# Mutational analysis of a nanobody interface with PilT

The target was a bacterial protein annotated as twitching motility protein PilT, and the sequence used may represent a single domain. Its binding site was made up of helical surfaces, adjoining loops and a small contribution from strands.

Target sequence: MRLLIDTHVLLWAMSGDKRLSKRAEATMLNADAVFVSAASIWEISIKSALGKLDADVKELVARMADAGFRELPVTAAHAATVRELPDIHRDPFDRMLVAQAITEPLRLLSDDDNVAKCTDLVIRV

The starting binder was a 115-residue nanobody (VHH): QLQLVESGGGLVQAGGSMRLSCAASRNFVLMKMGWHRQAPGKQRELVAKIGIFGIEYADSVKGRFTISRDNTKNTVYLQMNSLKVEDTAVYYCAATVLLSGETYWGQGTQVTVSS

Folding the sequences together gives this model.
């Protein structure tokens, strides 16, 4: 099983936040690979620039590989797939993650109800 | 049940180089991976670790040893350069799970540095 994780899961994992459940950690450990999207990094950069998130984005990117994550770039094919998604969820970053999960394919690890409504590829945590 | 298998040890002359490998039986994301060593008559000591909080080296190996990982192969490496007789030890790979703190150990690989 190959996983894509959403932005919240990434942030909790990288900060050692207790909101990362043992179930979420176990799901990642049992996967064959765990990917982090460039869309999540882009979202974090925006929130950091707006003062809504205290993160050193360059340090985060450097540490992702040290933590065992694999990078997933955003491609034109991913972007095109966004157009085909149901109009349930308005967050452009979450919509990109769903599109990437469908296109690759990957299972998407998320605790967000709206993301789960967009595709049956979601593993709720 | 994570299994760790070390390889690459052996006999090497002082000043030489050697690369150790630690293959994990499955994905090791969110694990703090490290190398420890135990010389005859001494306690096991940390050599290097890599994980969520970055890379750390023991003072005695800093500048000579490099830890790295290949996430596509579930493998951690220890590149050992400018080896000294004092580096002679059994080298162990270790993995520590982030939330539980549970640590898995390999069986070790012998490194012998001769003058």
């Amino acid at each position: 099983m190959r996983l894509l994780i959403d932005t919240h899961v990434l942030l909790w994992a990288m900060s050692g936040d207790k909101r990362l459940s043992k179930r979420a950690e176990a799901t990642m450990l049992n996967a064959d690979a765990v990917f982090v999207s460039a869309a999540s990094i882009w979202e974090i950069s925006i929130k950091s620039a707006l003062g809504k998130l205290d993160a050193d984005v360059k340090e985060l990117v450097a540490r992702m590989a040290d933590a065992g994550f694999r990078e997933l770039p955003v491609t034109a094919a991913h972007a095109a797939t966004v157009r085909e998604l149901p109009d349930i969820h308005r967050d452009p970053f979450d919509r990109m993650l769903v599109a990437q999960a469908i296109t690759e394919p990957l299972r998407l690890l998320s605790d967000d109800d709206n993301v789960a409504k967009c595709t049956d590829l979601v593993i709720r945590v | 049940q994570l299994q760790l298998v070390e390889s690459g040890g052996g006999l090497v002359q002082a000043g030489g180089s050697m690369r150790l490998s630690c293959a994990a039986s499955r994905n090791f994301v969110l694990m703090k991976m490290g190398w420890h060593r135990q010389a005859p008559g001494k306690q096991r000591e940390l050599v290097a670790k890599i994980g969520i909080f970055g890379i750390e080296y023991a003072d005695s190996v800093k500048g000579r040893f490099t830890i790295s990982r290949d996430n596509t192969k579930n493998t951690v490496y220890l590149q050992m350069n400018s080896l000294k007789v004092e580096d002679t030890a059994v080298y162990y790979c270790a993995a520590t799970v982030l939330l539980s703190g549970e640590t898995y150990w390999g069986q070790g690989t012998q490194v012998t540095v001769s003058s």

All structures and binding outcomes described here were computed, not measured. Residues were numbered sequentially along each chain, without an antibody numbering scheme. Each mutant of the binder was made from, and compared with, the best design at that point, termed the template.

## CDR2 and the neighbouring CDR1 loop

According to the prediction, I50K with G51Y made the binder worse at holding the target. In the template's CDR2, Ile50 rested against target Asp66, while Gly51 grazed target Asp66 and Ala67. The mutant could not be placed reliably. A lysine might have paired with the aspartate, but no net benefit appeared, and the effects of the two mutations could not be separated.

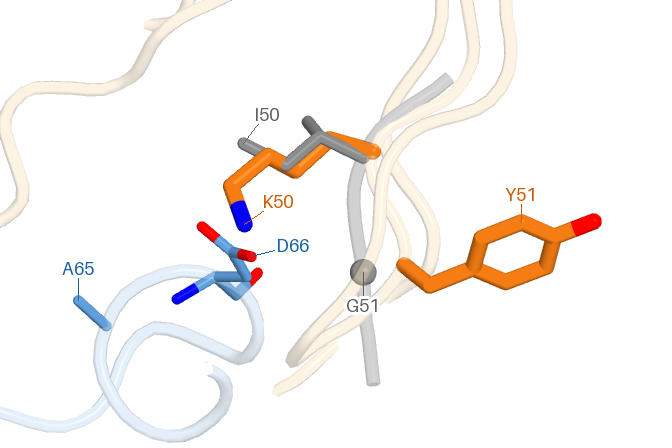
I50K and G51Y laid onto the template's pose near target Ala65 and Asp66, with old side chains in gray, new ones in orange and target residues in blue. Each close-up shows one of several predicted models, with close polar atoms joined by dashes; the discussion ignores those that don't recur across predictions.

When V29P was made in CDR1, predicted binding went down. The valine had lain against target Met28, Val34, Gly68 and Phe69, a largely nonpolar patch, and the mutant had no dependable binding mode. Proline restricts the backbone and lacks an amide hydrogen, so it may have distorted the loop.

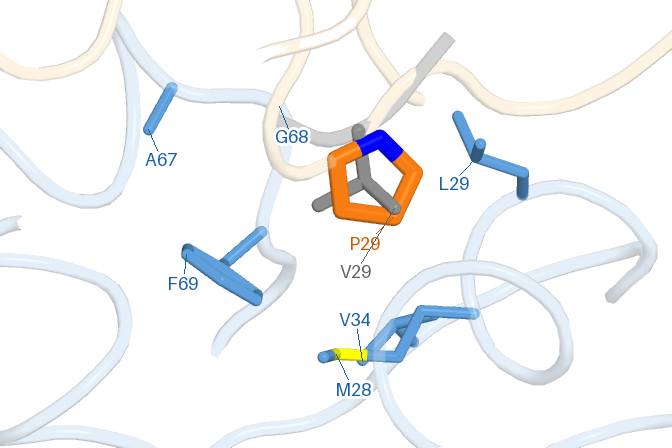
V29P beside target Met28, Val34, Gly68 and Phe69.

The computed outcome of I52V for engagement of the target was an improvement. This CDR2 residue kept its contact with target Met14 and its backbone hydrogen bond to target Arg63, and now also met target Ala67. Valine is branched like isoleucine but one carbon smaller, which perhaps let the loop settle closer. This mutant became the template.

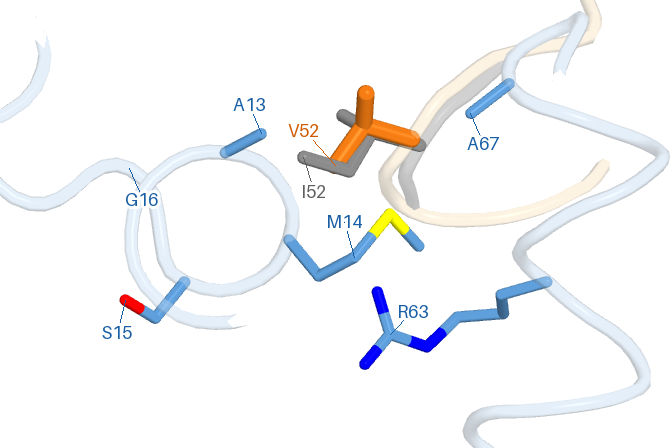
I52V with target Met14, Arg63 and Ala67.

R26K combined with G51I greatly weakened the modelled interaction. In the template, binder Arg26 hydrogen-bonded to target Asn30, and binder Gly51 lay at the edge of contact with target Arg63, Asp66 and Ala67. No convincing complex emerged. Either a shorter reach at position 26 or added bulk at position 51 could have contributed.

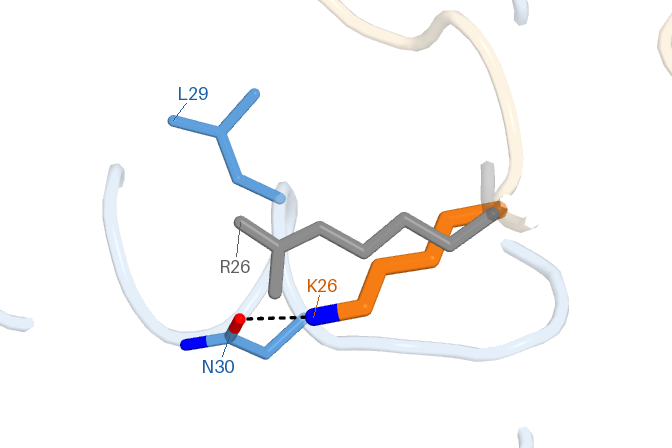
R26K near target Leu29 and Asn30.

By the model's reckoning, the G51K mutant was a far weaker binder than the template. Glycine's marginal contacts gave way to a complex too uncertain to interpret. Here position 51 was changed alone, and since the mutants carrying tyrosine or isoleucine there had also fared poorly, the loop probably needed glycine's small size or backbone freedom.

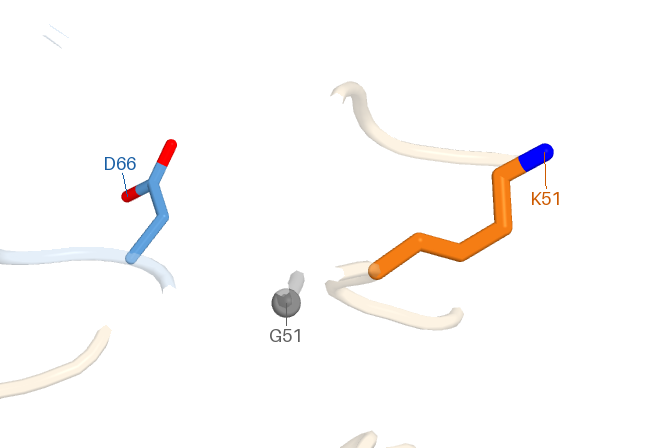
G51K beside target Asp66.

## The loops around target Glu25, Leu29 and Asp66

Under V97S, the predicted interface became weaker. In CDR3, Val97 had only brushed target Glu25 and Leu29, and serine kept just the faint contact with the glutamate. The backbone hydrogen bond from binder Leu98 to target Glu25 also disappeared, suggesting that valine helped to position the loop.

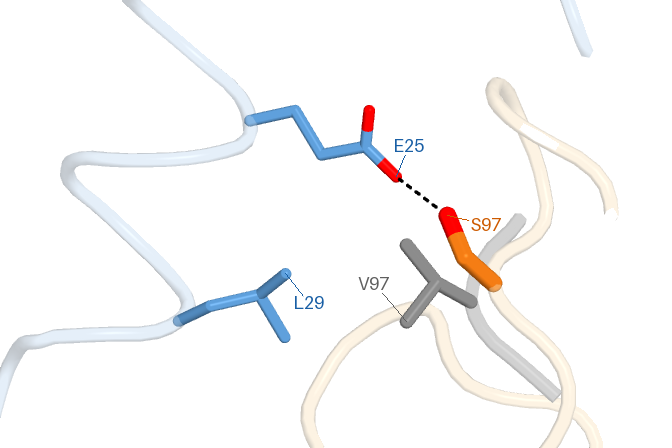
V97S with target Glu25 and Leu29.

The prediction was that G54Y made the binder much worse at holding the target. Gly54 in CDR2 had scarcely reached target Arg63 and Asp66, and the mutant yielded no trustworthy placement. An aromatic ring may have crowded the interface or disfavored a turn that glycine adopts easily.

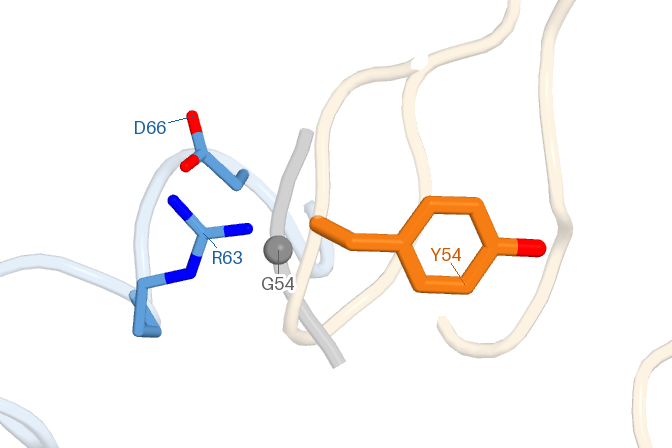
G54Y near target Arg63 and Asp66.

With L99R in CDR3, computed binding went up sharply. Leucine had lain against target Leu20, Lys22 and Glu25, with a backbone hydrogen bond to the glutamate. Arginine still leaned on target Glu25, but formed a salt bridge with it and a hydrogen bond to the backbone of target Leu20. A long, positive side chain plausibly suited this polar spot better.

The CDR1 contacts shifted as well. Binder Arg26, Phe28 and Leu30 gained packing against target Asn30, Gly68 and Leu20, respectively. Binder Val29 parted from target Met28, and binder Leu30 lost its contact with target Phe69 and its backbone hydrogen bond with target Ala67. L99R was carried forward alongside I52V.

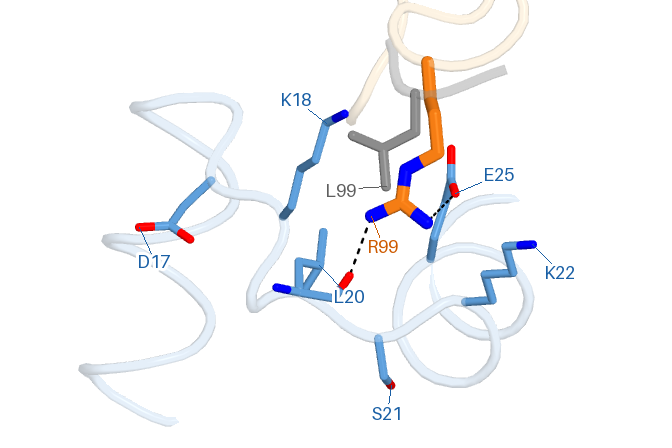
L99R among target Leu20, Lys22 and Glu25.

For R26N together with M31Y, the predicted outcome was an improvement. Binder Arg26 had bonded to the backbone of target Leu29 and touched target Asn30, whereas the shorter asparagine hydrogen-bonded to the backbone of target Ala31. Binder Tyr31 covered target Leu29 as methionine had, although binder Val97 no longer packed there. The gain could have come from the new bond, the more rigid ring or both. Both mutations joined the template.

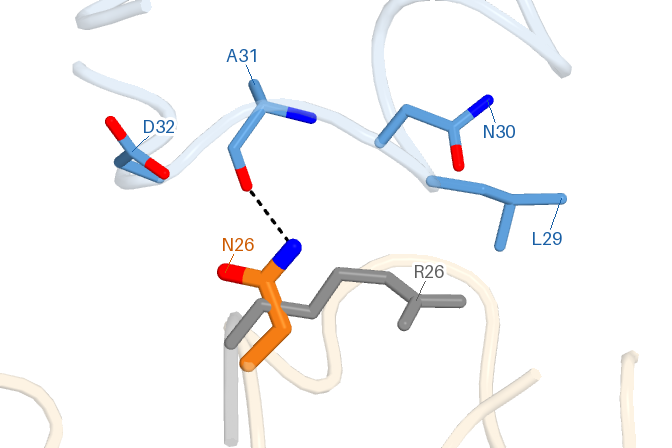
R26N alongside target Leu29, Asn30, Ala31 and Asp32.

R99E severely weakened the predicted interaction. The glutamate found a salt bridge with target Lys18, but gave up arginine's bond to the target Leu20 backbone and put a negative charge beside target Glu25. Binder Leu30 also lost contact with target Ala13. The new ion pair apparently could not make up for these changes.

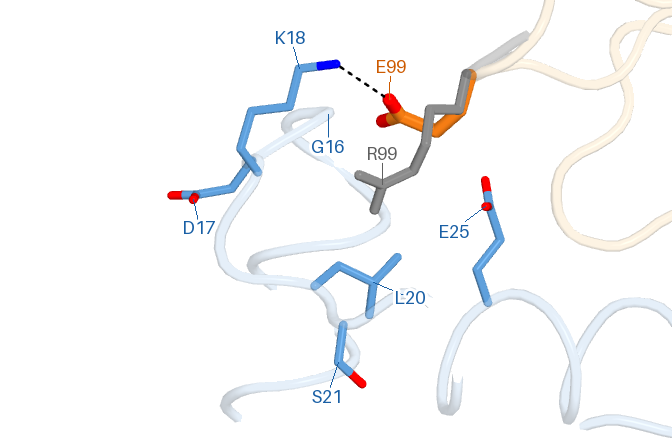
R99E with target Lys18, Leu20 and Glu25.

The model rated the I50N mutant a far weaker binder than the template. Isoleucine had packed against target Asp66, which asparagine hardly reached, and a new hydrogen bond from binder Asn26 to the backbone of target Asn30 did not compensate. Position 50 seemed to favor nonpolar bulk despite its charged neighbour, consistent with the earlier mutant containing I50K.

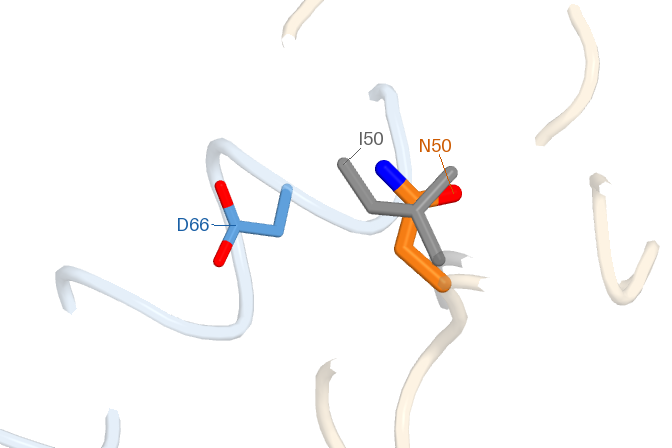
I50N beside target Asp66.

Under the reversion R99L, the modelled interface became much weaker. Leucine could reproduce neither arginine's salt bridge with target Glu25 nor a side-chain hydrogen bond to the target backbone, and in this background the binder's position was poorly defined. The result agreed with the earlier gain from the opposite exchange.

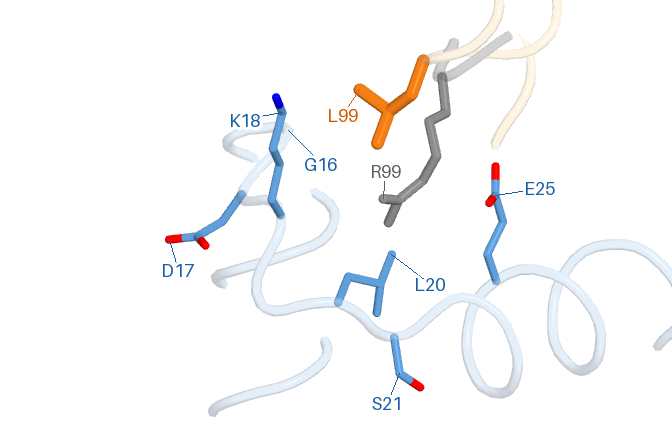
R99L laid onto the template's pose near target Leu20 and Glu25.

## The CDR1 face and adjoining loops

According to the prediction, F28H left the binder far worse at holding the target. Binder Phe28 had rested on target Ala67 and Gly68, small residues that can let a ring lie close to the backbone. No reliable arrangement was found with histidine, whose smaller, more polar ring may have covered this surface less well.

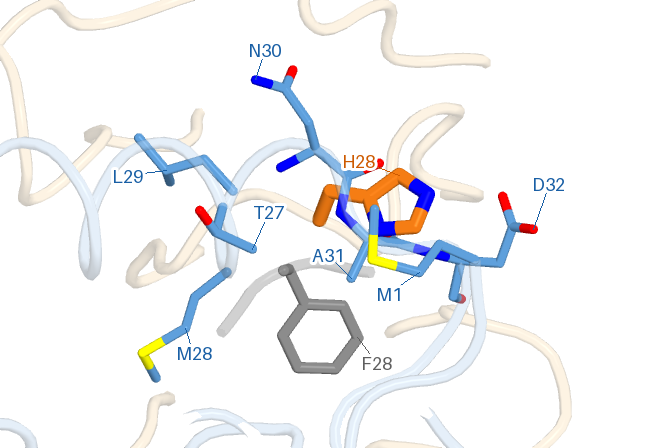
F28H laid onto the template's pose, with target Met1 and Thr27 through Asp32.

When N27Y and F53Q were made together, expected binding fell steeply. Binder Asn27 had hydrogen-bonded to the backbone of target Met28 and Ala31. Tyrosine instead lay across target Asp32, Ala33, Val34 and Gly68 and bonded to the backbone of that glycine. In CDR2, Phe53 had skimmed target Met14 and Arg63, while glutamine made no consistent contact.

Binder Val29 regained target Met28, and binder Arg69 bonded to the backbone of target Asp66. However, binder Asn26 lost its bond to target Ala31, and binder Phe28 left target Ala67 and Gly68. Tyrosine may have gained contacts at its neighbours' expense, though a cost from F53Q could not be excluded.

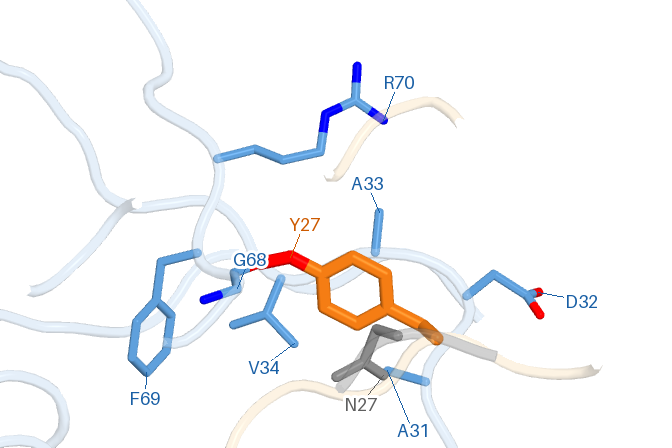
N27Y with target Ala31, Asp32, Ala33, Val34 and Gly68.

The computed outcome of R99W was a large loss of engagement. Arginine's links to target Leu20 and Glu25 were removed, and no well-defined complex took their place. Taken with the leucine and glutamate mutants, this suggested that size alone was insufficient at position 99 and that positive charge and hydrogen bonding mattered.

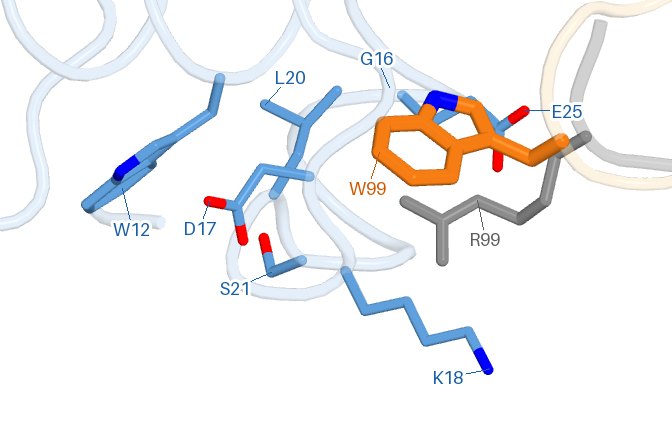
R99W near target Trp12, Leu20 and Glu25.

L30F paired with V97Y weakened the modelled interaction. Binder Phe30 touched the same target residues as leucine had: Ala13, Leu20, Glu25, Met28 and Leu29. Where binder Val97 had only grazed target Glu25, tyrosine hydrogen-bonded to it and rested on target Leu29. Binder Asn26 gained a bond to the target Leu29 backbone, but binder Arg99 lost its bond to the target Leu20 backbone. One or both rings may have nudged the arginine from its preferred position.

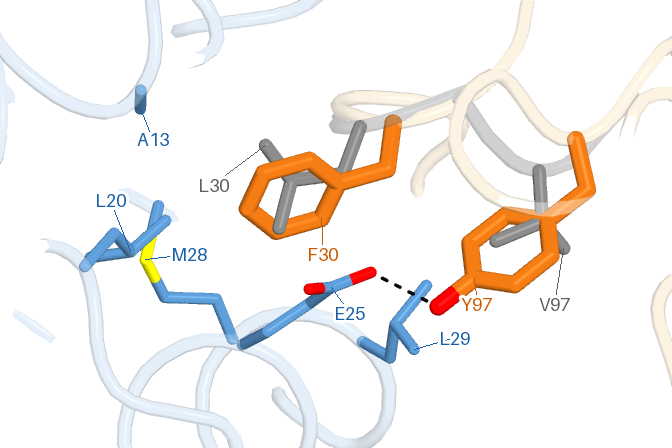
L30F and V97Y with target Ala13, Leu20, Glu25, Met28 and Leu29.

By the model's reckoning, the I55T mutant was about as good a binder as the template. Ile55 in CDR2 had packed against target Asp66, and the smaller threonine made only a glancing contact, so this packing appeared to contribute little. The template kept isoleucine.

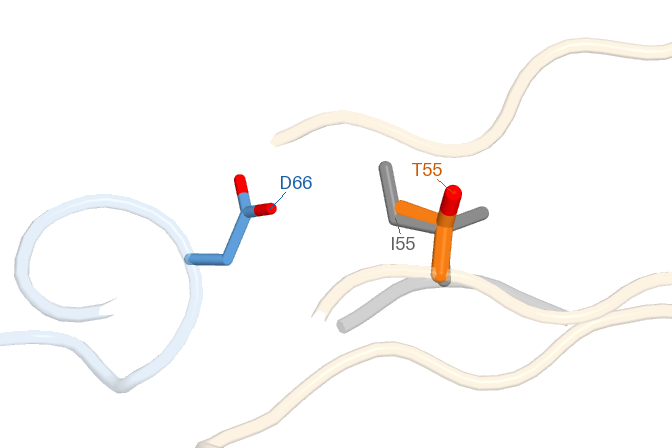
I55T beside target Asp66.

Under L30W, the predicted interface became far weaker. Leucine had nestled among target Ala13, Leu20, Glu25, Met28 and Leu29, whereas the mutant could not be positioned with confidence. Tryptophan was probably too large for this mostly nonpolar pocket.

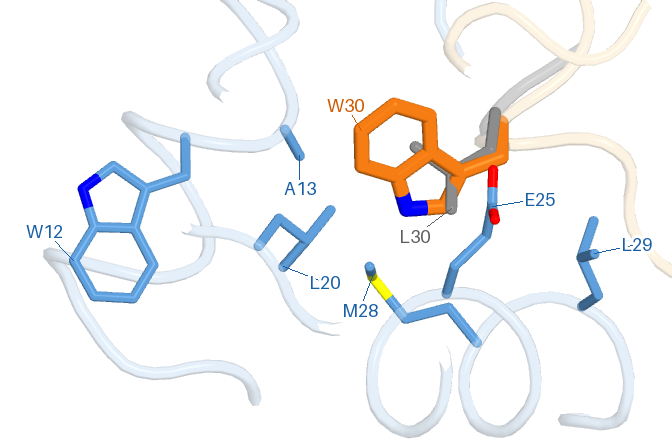
L30W among target Ala13, Leu20, Met28 and Leu29.

L30K was predicted to make the binder much worse at holding the target. Leucine's packing in the same pocket gave way to an uncertain binding mode. Although target Glu25 offered a possible partner for lysine, burying a charge among the surrounding nonpolar side chains was likely too costly.

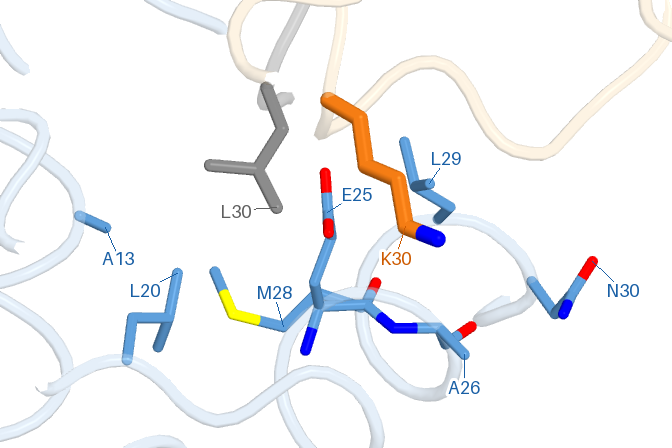
L30K laid onto the template's pose near target Ala13, Leu20, Glu25, Met28 and Leu29.

## The interface as a whole

The best design carried R26N, M31Y, I52V and L99R. It was predicted to bind far better than the starting nanobody, and its interface was modelled with confidence.

Final sequence: QLQLVESGGGLVQAGGSMRLSCAASNNFVLYKMGWHRQAPGKQRELVAKIGVFGIEYADSVKGRFTISRDNTKNTVYLQMNSLKVEDTAVYYCAATVLRSGETYWGQGTQVTVSS

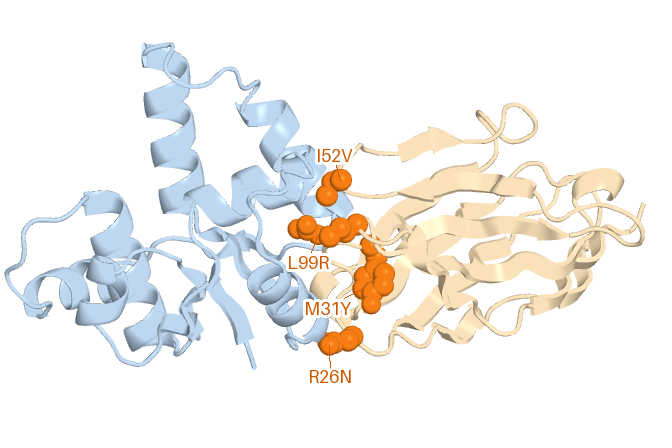
The final complex, with the target in pale blue, the binder in pale orange and side chains that differ from the start as orange spheres.

The predictions favored a binder whose CDR1 covered the target's nonpolar surface with closely fitting side chains. These were Phe28 over target Ala67 and Gly68, Val29 against target Val34, Gly68 and Phe69, and Leu30 in the pocket around target Leu20 and Met28. Binder Asn26 and Asn27 added hydrogen bonds to the target backbone, and binder Tyr31 covered target Leu29, although positions 26 and 31 showed a benefit only when changed together. In CDR3, arginine was strongly favored at position 99, where it reached both target Glu25 and the backbone of target Leu20.

In CDR2, the predictions favored isoleucine at 50 against target Asp66, a compact valine at 52 against target Met14 and Ala67, and glycine at 51 and 54, while position 55 tolerated threonine. Binder framework residues Arg69, Asn71 and Thr72 engaged the target stretch from Ala65 to Arg70, including a salt bridge to target Asp66, but their importance was not tested.

The predictions disfavored large side chains in place of those CDR2 glycines, proline at 29, more polar replacements at 28 and 50, serine at 97, tryptophan or lysine at 30, and nonpolar or acidic residues at 99. Extra contacts were not in themselves a benefit, since mutants that gained them while losing established ones were predicted to bind less well.